Target, a Spo0A-like sporulation initiation factor from Frisingicoccus (possibly one domain of it): MMSTLELKIREILLQARISKAYKGYPFLEYAIYLVIENESRLCHIYNEVYVKVAEHFGVAPTAVEKNLRTLRDAFWQNSGYEYFKEQCGVILYNRPFPREIIEILAEQVEKEMRKEQQ

Starting antibody Fv: VH: EVQLQQSGPELEKPGASVKISCMASGYTSTNDIINWVKQSNGKSLEWIGNINMDTDYPRYNQKFKDKATLTVDKSSSTAYMQLKSLTSEDSAVYYCARTVFIGIPLKVIEYWGQGTSVTVSS VL: DIVMTQSPATLSVTPGDRVSLSCRASQSIGNHLHWYQQKSHESPRLLIKYASESVIPSRFSGSGSGSDFTLSINSVEPEDVGVYYCQNDYTPPYTFGSGTKLEIK

Co-folded model of the target and the binder:
Amino acid sequence: MMSTLELKIREILLQARISKAYKGYPFLEYAIYLVIENESRLCHIYNEVYVKVAEHFGVAPTAVEKNLRTLRDAFWQNSGYEYFKEQCGVILYNRPFPREIIEILAEQVEKEMRKEQQ
Amino acid sequence: EVQLQQSGPELEKPGASVKISCMASGYTSTNDIINWVKQSNGKSLEWIGNINMDTDYPRYNQKFKDKATLTVDKSSSTAYMQLKSLTSEDSAVYYCARTVFIGIPLKVIEYWGQGTSVTVSS
Amino acid sequence: DIVMTQSPATLSVTPGDRVSLSCRASQSIGNHLHWYQQKSHESPRLLIKYASESVIPSRFSGSGSGSDFTLSINSVEPEDVGVYYCQNDYTPPYTFGSGTKLEIK
């Protein structure tokens, strides 16, 4: 059974048109969870997010980074930035770093969860 | 249902090497992680490391980095642990155990093999 | 490495007793703590995941968070004889406690 947080993360990723077919999809889900758990992890993204994702899934940290970059490229090509503009109020002028995607989506998940609690 | 079947008991001399197998049967996912655990004196449990069956990526407890080598054979769904330069301190029961993913963020070691006894004679 | 300290090392009880086993982590691990039971000549068996989630509804319950955790057995039965281990799942290495041996008087 999926948690309310897990369901919200998946809902947000679907709305952003981020496909489950990418190897980076579960990495992004977990990265968003880690940032929601502790936002300060964004200050040390490699050691506090990518390494922890790698530990969780039993993969190399460089594989996490590579697959998140692939997902970032697909996001940019598939107009996921329209979701950020329209639903998150964030305008992206350049192709984002994966950290920026993680940050924006984590904030959106938290906003949506607070709104539903009201 | 998933079962882990380990190879049988080993009796070895100091300085030898041994390779223990752990065969998974039943359904296995594409992100299946096998852990190895040493049990000394019938009580002390130590996590040796784990390996992802899909990616072949091993991770080691630093204590065991120079003792154990973890490998996999995807075609037979079998994980291996090789112990080298055996001493009497390596005499123990060794378990393989599967990590179960129960949702984000949750995982836990749940399914255990039956154990493999390694005895290093003096 | 996170050190997991269990107490007591041995607990001798009478059937029907309610008992508590302690586990302390050397640093906060949130709720990333699991409990295992190992009966004589058997592999470890998962009892409690994430500090308090029972795998099977039973006489076993877990509590605690951060660095102090407790496994409670509501009414001990002879079949509960064995060794109980806590395990850190917060960060590798995923260390185990030294175990608490449960015996019947």

The site takes in helical residues, including Glu6, Pro26, Phe27, Tyr30, Tyr33 and Ala54 to Phe57, and the loop from Gly58 to Ala60. Target residues carry no prefix, while H: and L: mark the antibody's heavy and light chains, each numbered sequentially. All structures and outcomes here are computed, and none has been measured. Each step is compared with the working design, the best so far.

Step 1. What does H:Gly103Ser do in CDR-H3?

Result: Predicted binding is essentially unchanged. Glycine grazes Glu6, and serine only grazes Met1 and Glu6. H:Thr55 gains a hydrogen bond to the Gly58 backbone, without evident benefit. Glycine stays.

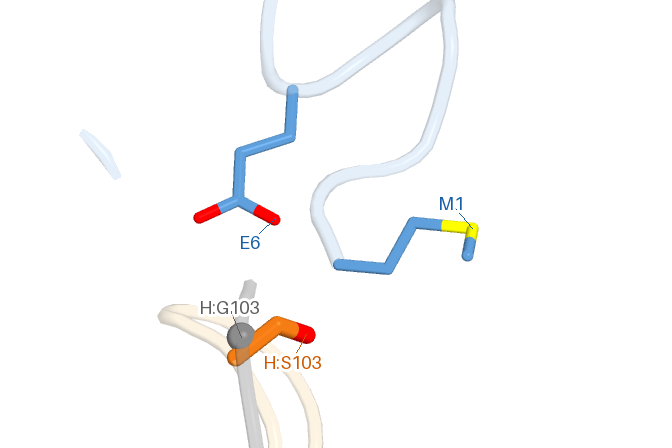
H:Gly103Ser beside Met1 and Glu6, with the old side chain gray, the new one orange and target residues blue. In every panel, a dashed line is a polar contact in that particular model; only those that persist from model to model count as bonds in the text.

Step 2. How does H:Asn52Asp fare in CDR-H2?

Result: Predicted binding is greatly reduced. Asparagine hydrogen-bonds to the Phe57 backbone, whereas the variant cannot be placed reliably on the target. Aspartate has a similar shape but no side-chain hydrogen to donate, so it probably cannot satisfy a backbone carbonyl. Asparagine stays.

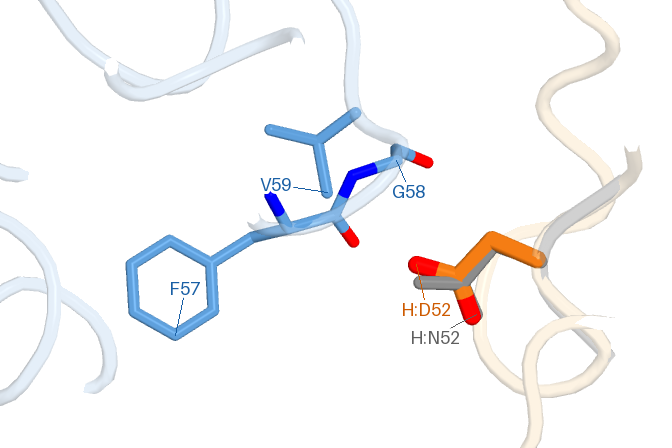
H:Asn52Asp, overlaid on the working design's pose, with Phe57, Gly58 and Val59.

Step 3. What follows from H:Thr55Leu in CDR-H2?

Result: The change is predicted to impair binding and is dropped. Threonine brushes Gly58 and Val59, while leucine rests against Val59. That added contact may not make up for losing a small side chain able to hydrogen-bond to the loop.

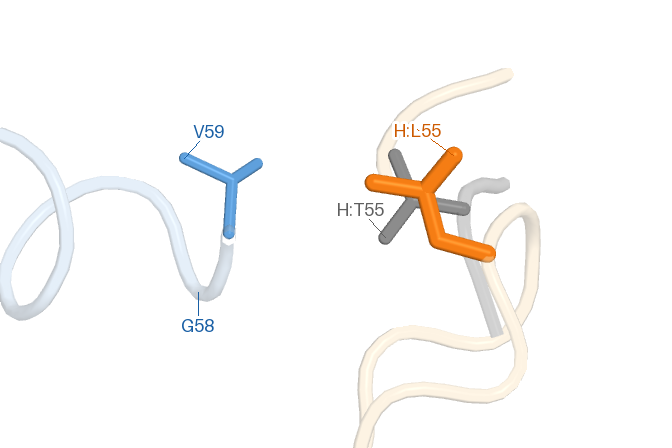
H:Thr55Leu with Gly58 and Val59.

Step 4. What about L:Tyr94Phe in CDR-L3?

Result: The variant ranks lower, so tyrosine stays. Both rings only skim Glu55, but H:Arg59 loses its hydrogen bond to the Ala54 backbone. The tyrosine hydroxyl may help organize this polar patch.

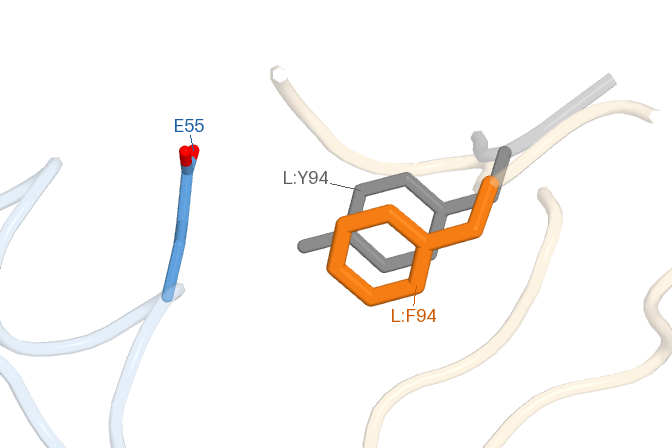
L:Tyr94Phe with Glu55.

Step 5. What is the effect of H:Tyr57Ser in CDR-H2?

Result: Predicted binding is sharply reduced, and the change is discarded. Tyrosine lies against Val59 and Ala60; with serine, no dependable binding arrangement emerges. Serine is probably too small to cover these nonpolar residues.

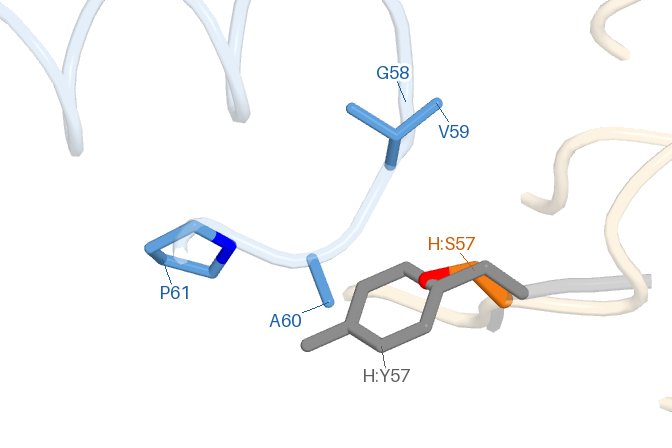
H:Tyr57Ser with the stretch from Gly58 to Pro61.

Step 6. How does H:Tyr57Thr compare?

Result: This variant ranks far lower and is also discarded. Its placement on the target is again uncertain. Threonine's extra methyl group appears to be no substitute for a broad ring over Val59 and Ala60.

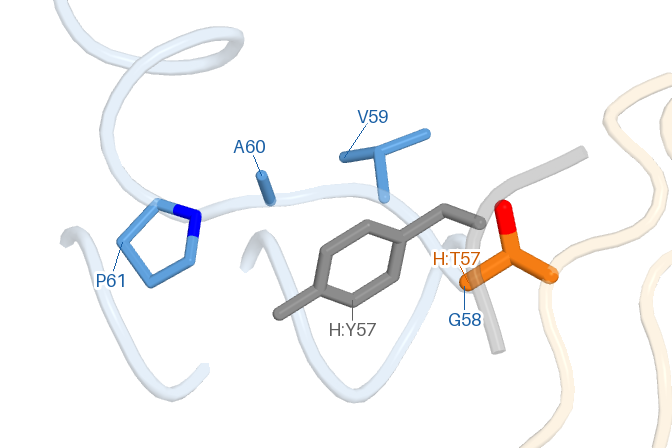
H:Tyr57Thr with the stretch from Gly58 to Pro61.

Step 7. What happens with H:Gly103Leu?

Result: Leucine is predicted to impair binding severely, so glycine remains. The light touch on Glu6 gives way to a complex that cannot be modelled with confidence. Since serine is tolerated, the likely problem is nonpolar bulk beside an acidic residue.

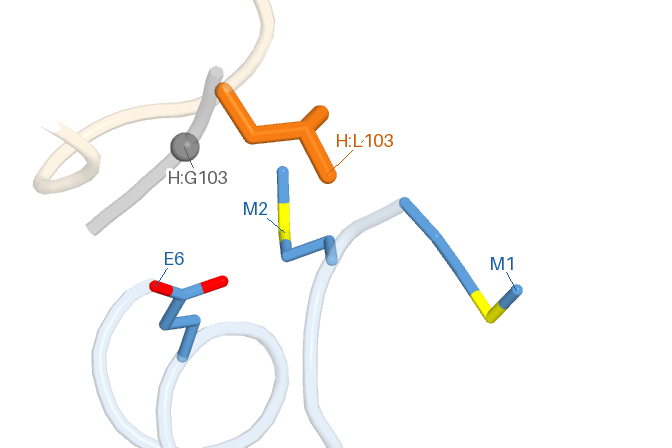
H:Gly103Leu with Met1, Met2 and Glu6.

Step 8. What does L:His32Asn do in CDR-L1?

Result: The variant ranks about level and is not adopted. Histidine just reaches Glu37, and asparagine makes no lasting contact. The bond from H:Arg59 to Ala54 disappears here too, so its loss alone is unlikely to explain step 4.

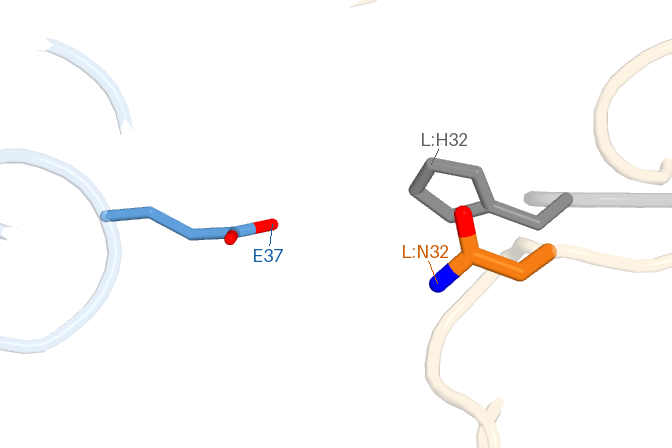
L:His32Asn with Glu37.

Step 9. How does H:Tyr57Arg fare?

Result: Predicted binding is greatly reduced, and tyrosine stays. The model finds no reliable fit, although arginine has plenty of reach. With serine and threonine, this suggests that Val59 and Ala60 favor a broad, uncharged surface.

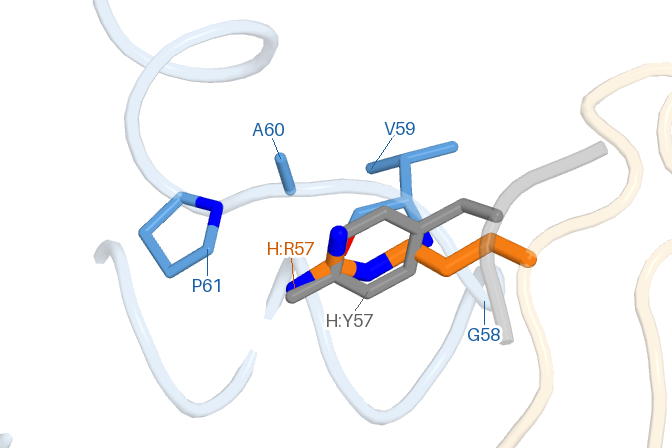
H:Tyr57Arg with the stretch from Gly58 to Pro61.

Step 10. What follows from L:Thr91Arg in CDR-L3?

Result: Predicted binding is about the same, so threonine is kept. Arginine could in principle form a salt bridge with Glu55, but like threonine it only brushes it. Elsewhere, H:Pro105 loses its contact with Tyr30.

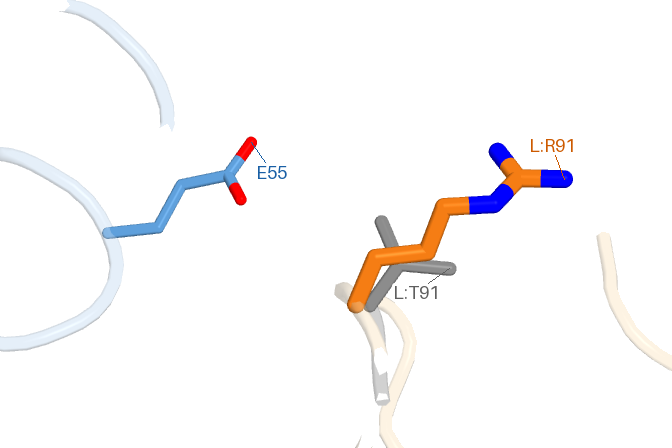
L:Thr91Arg with Glu55.

Step 11. What is the effect of H:Asn31Phe in CDR-H1?

Result: Predicted binding is improved, and the change enters the working design. Asparagine hardly reaches Phe57, whereas phenylalanine settles against Pro26, Phe27 and Phe57. The gain probably comes from covering this nonpolar cluster with an aromatic ring.

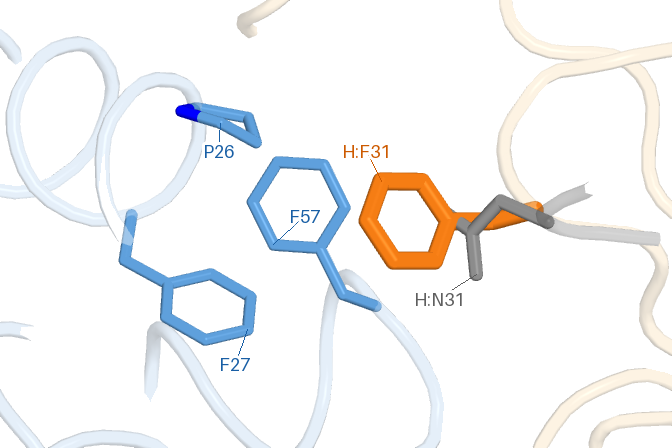
H:Asn31Phe with Pro26, Phe27 and Phe57.

Step 12. What does H:Gly103Ser do with H:Phe31 present?

Result: The variant ranks higher and becomes the working design. Where glycine grazes Glu6, serine now hydrogen-bonds to it, and the H:Ile104 backbone gives up its own bond to Glu6. The same change is neutral in step 1, so H:Phe31 may shift the fit enough for the hydroxyl to be useful.

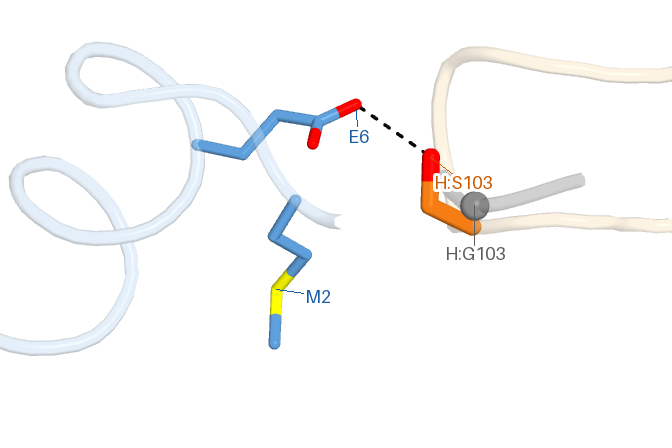
H:Gly103Ser with Met2 and Glu6.

Step 13. What about H:Ile104Pro in CDR-H3?

Result: Proline is predicted to impair binding and is dropped. Isoleucine lies against Pro26, Glu29 and Phe57, with a backbone hydrogen bond to His56; proline meets Arg10 instead. Its rigid ring and missing backbone NH probably reshape the loop. H:Ser103 trades its Glu6 bond for contact with Met2, the H:Pro105 backbone takes over the His56 bond, and H:Leu106 leans on Glu6.

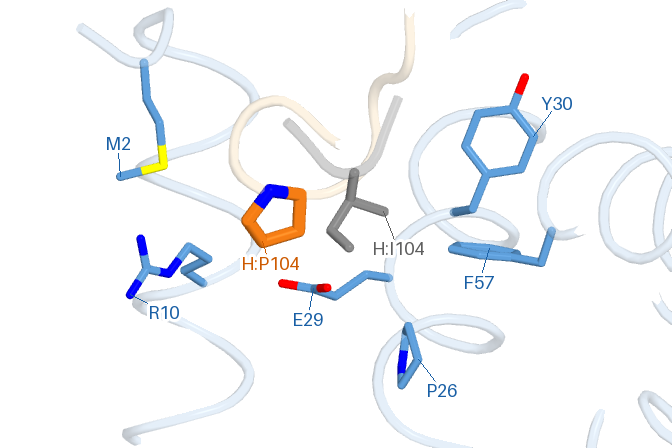
H:Ile104Pro with Met2, Arg10, Pro26, Glu29, Tyr30 and Phe57.

Step 14. How does L:Asp89Asn fare in CDR-L3?

Result: Predicted binding is reduced, so aspartate stays. Neither residue holds a contact with the target, which points to an indirect effect, perhaps on the shape of CDR-H3. H:Ser103 loses its Glu6 bond, and H:Ile104 leaves Pro26 and His56 to touch and hydrogen-bond to Glu6. H:Tyr57 also gains contact with Gly58.

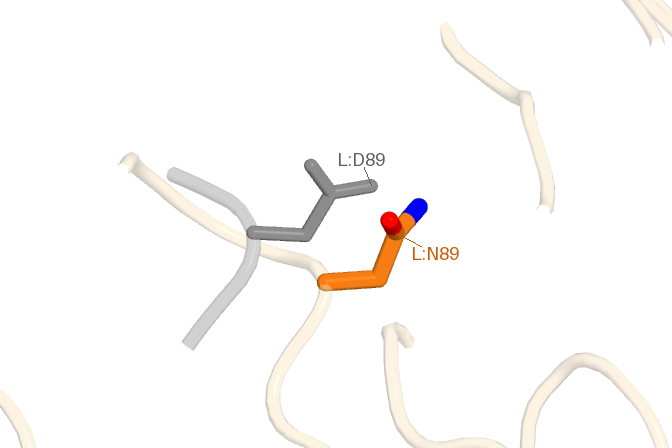
L:Asp89Asn, with no target residue close enough to be drawn.

Step 15. What happens with L:Tyr90His in CDR-L3?

Result: The variant ranks far lower, and tyrosine is retained. Tyrosine skims Arg41, while histidine has no persistent contact with the target. So small a difference does not explain so large a drop.

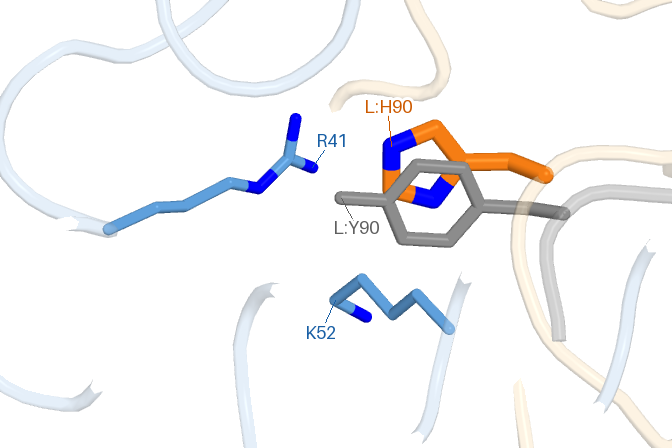
L:Tyr90His with Arg41 and Lys52.

Step 16. What does H:Leu106Arg do in CDR-H3?

Result: Arginine is predicted to improve binding and joins the working design. Both side chains only brush Glu6 and His56, so the contacts do not account for the gain. A positive charge near Glu6 may help, though no salt bridge is seen.

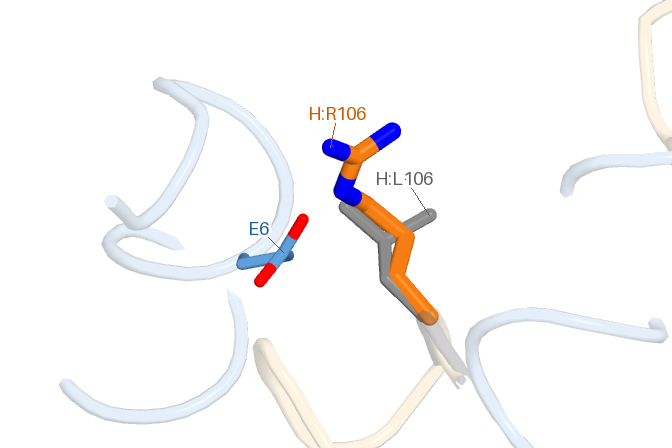
H:Leu106Arg with Glu6.

The best design overall carries H:Asn31Phe, H:Gly103Ser and H:Leu106Arg. It ranks far higher than the starting antibody, and its interface is modelled with confidence.

Final sequence: VH: EVQLQQSGPELEKPGASVKISCMASGYTSTFDIINWVKQSNGKSLEWIGNINMDTDYPRYNQKFKDKATLTVDKSSSTAYMQLKSLTSEDSAVYYCARTVFISIPRKVIEYWGQGTSVTVSS VL: DIVMTQSPATLSVTPGDRVSLSCRASQSIGNHLHWYQQKSHESPRLLIKYASESVIPSRFSGSGSGSDFTLSINSVEPEDVGVYYCQNDYTPPYTFGSGTKLEIK

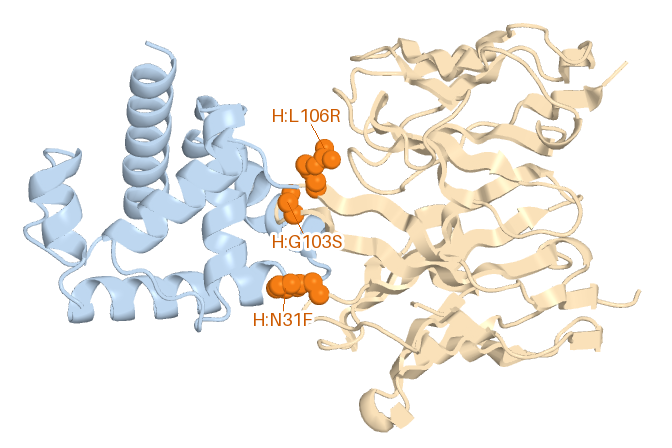
The whole final complex, with the target pale blue, the antibody pale orange and the side chains that differ from the start as orange spheres.

The predictions favor a binder that covers the target's nonpolar patches. An aromatic ring at H:31 suits Pro26, Phe27 and Phe57, and tyrosine at H:57 suits Val59 and Ala60. Isoleucine at H:104 spans Pro26, Glu29, Tyr30 and Phe57. H:Ile33, H:Phe101 and H:Pro105 add cover over Phe57, His56, Tyr30 and Tyr33, while H:Lys107 meets His56 and both H:Arg59 and L:Pro92 meet Glu55, though these positions are untested.

For polar contacts, the predictions favor asparagine at H:52 and threonine at H:55, bonding to the backbones of Phe57 and Gly58. Near Glu6 they favor serine at H:103, once H:Phe31 is present, and arginine at H:106.

They disfavor aspartate at H:52, leucine at H:55 or H:103, small or positively charged residues at H:57, and proline at H:104. They also favor keeping L:Asp89, L:Tyr90 and L:Tyr94, where even modest changes reduce predicted binding despite little or no direct contact with the target.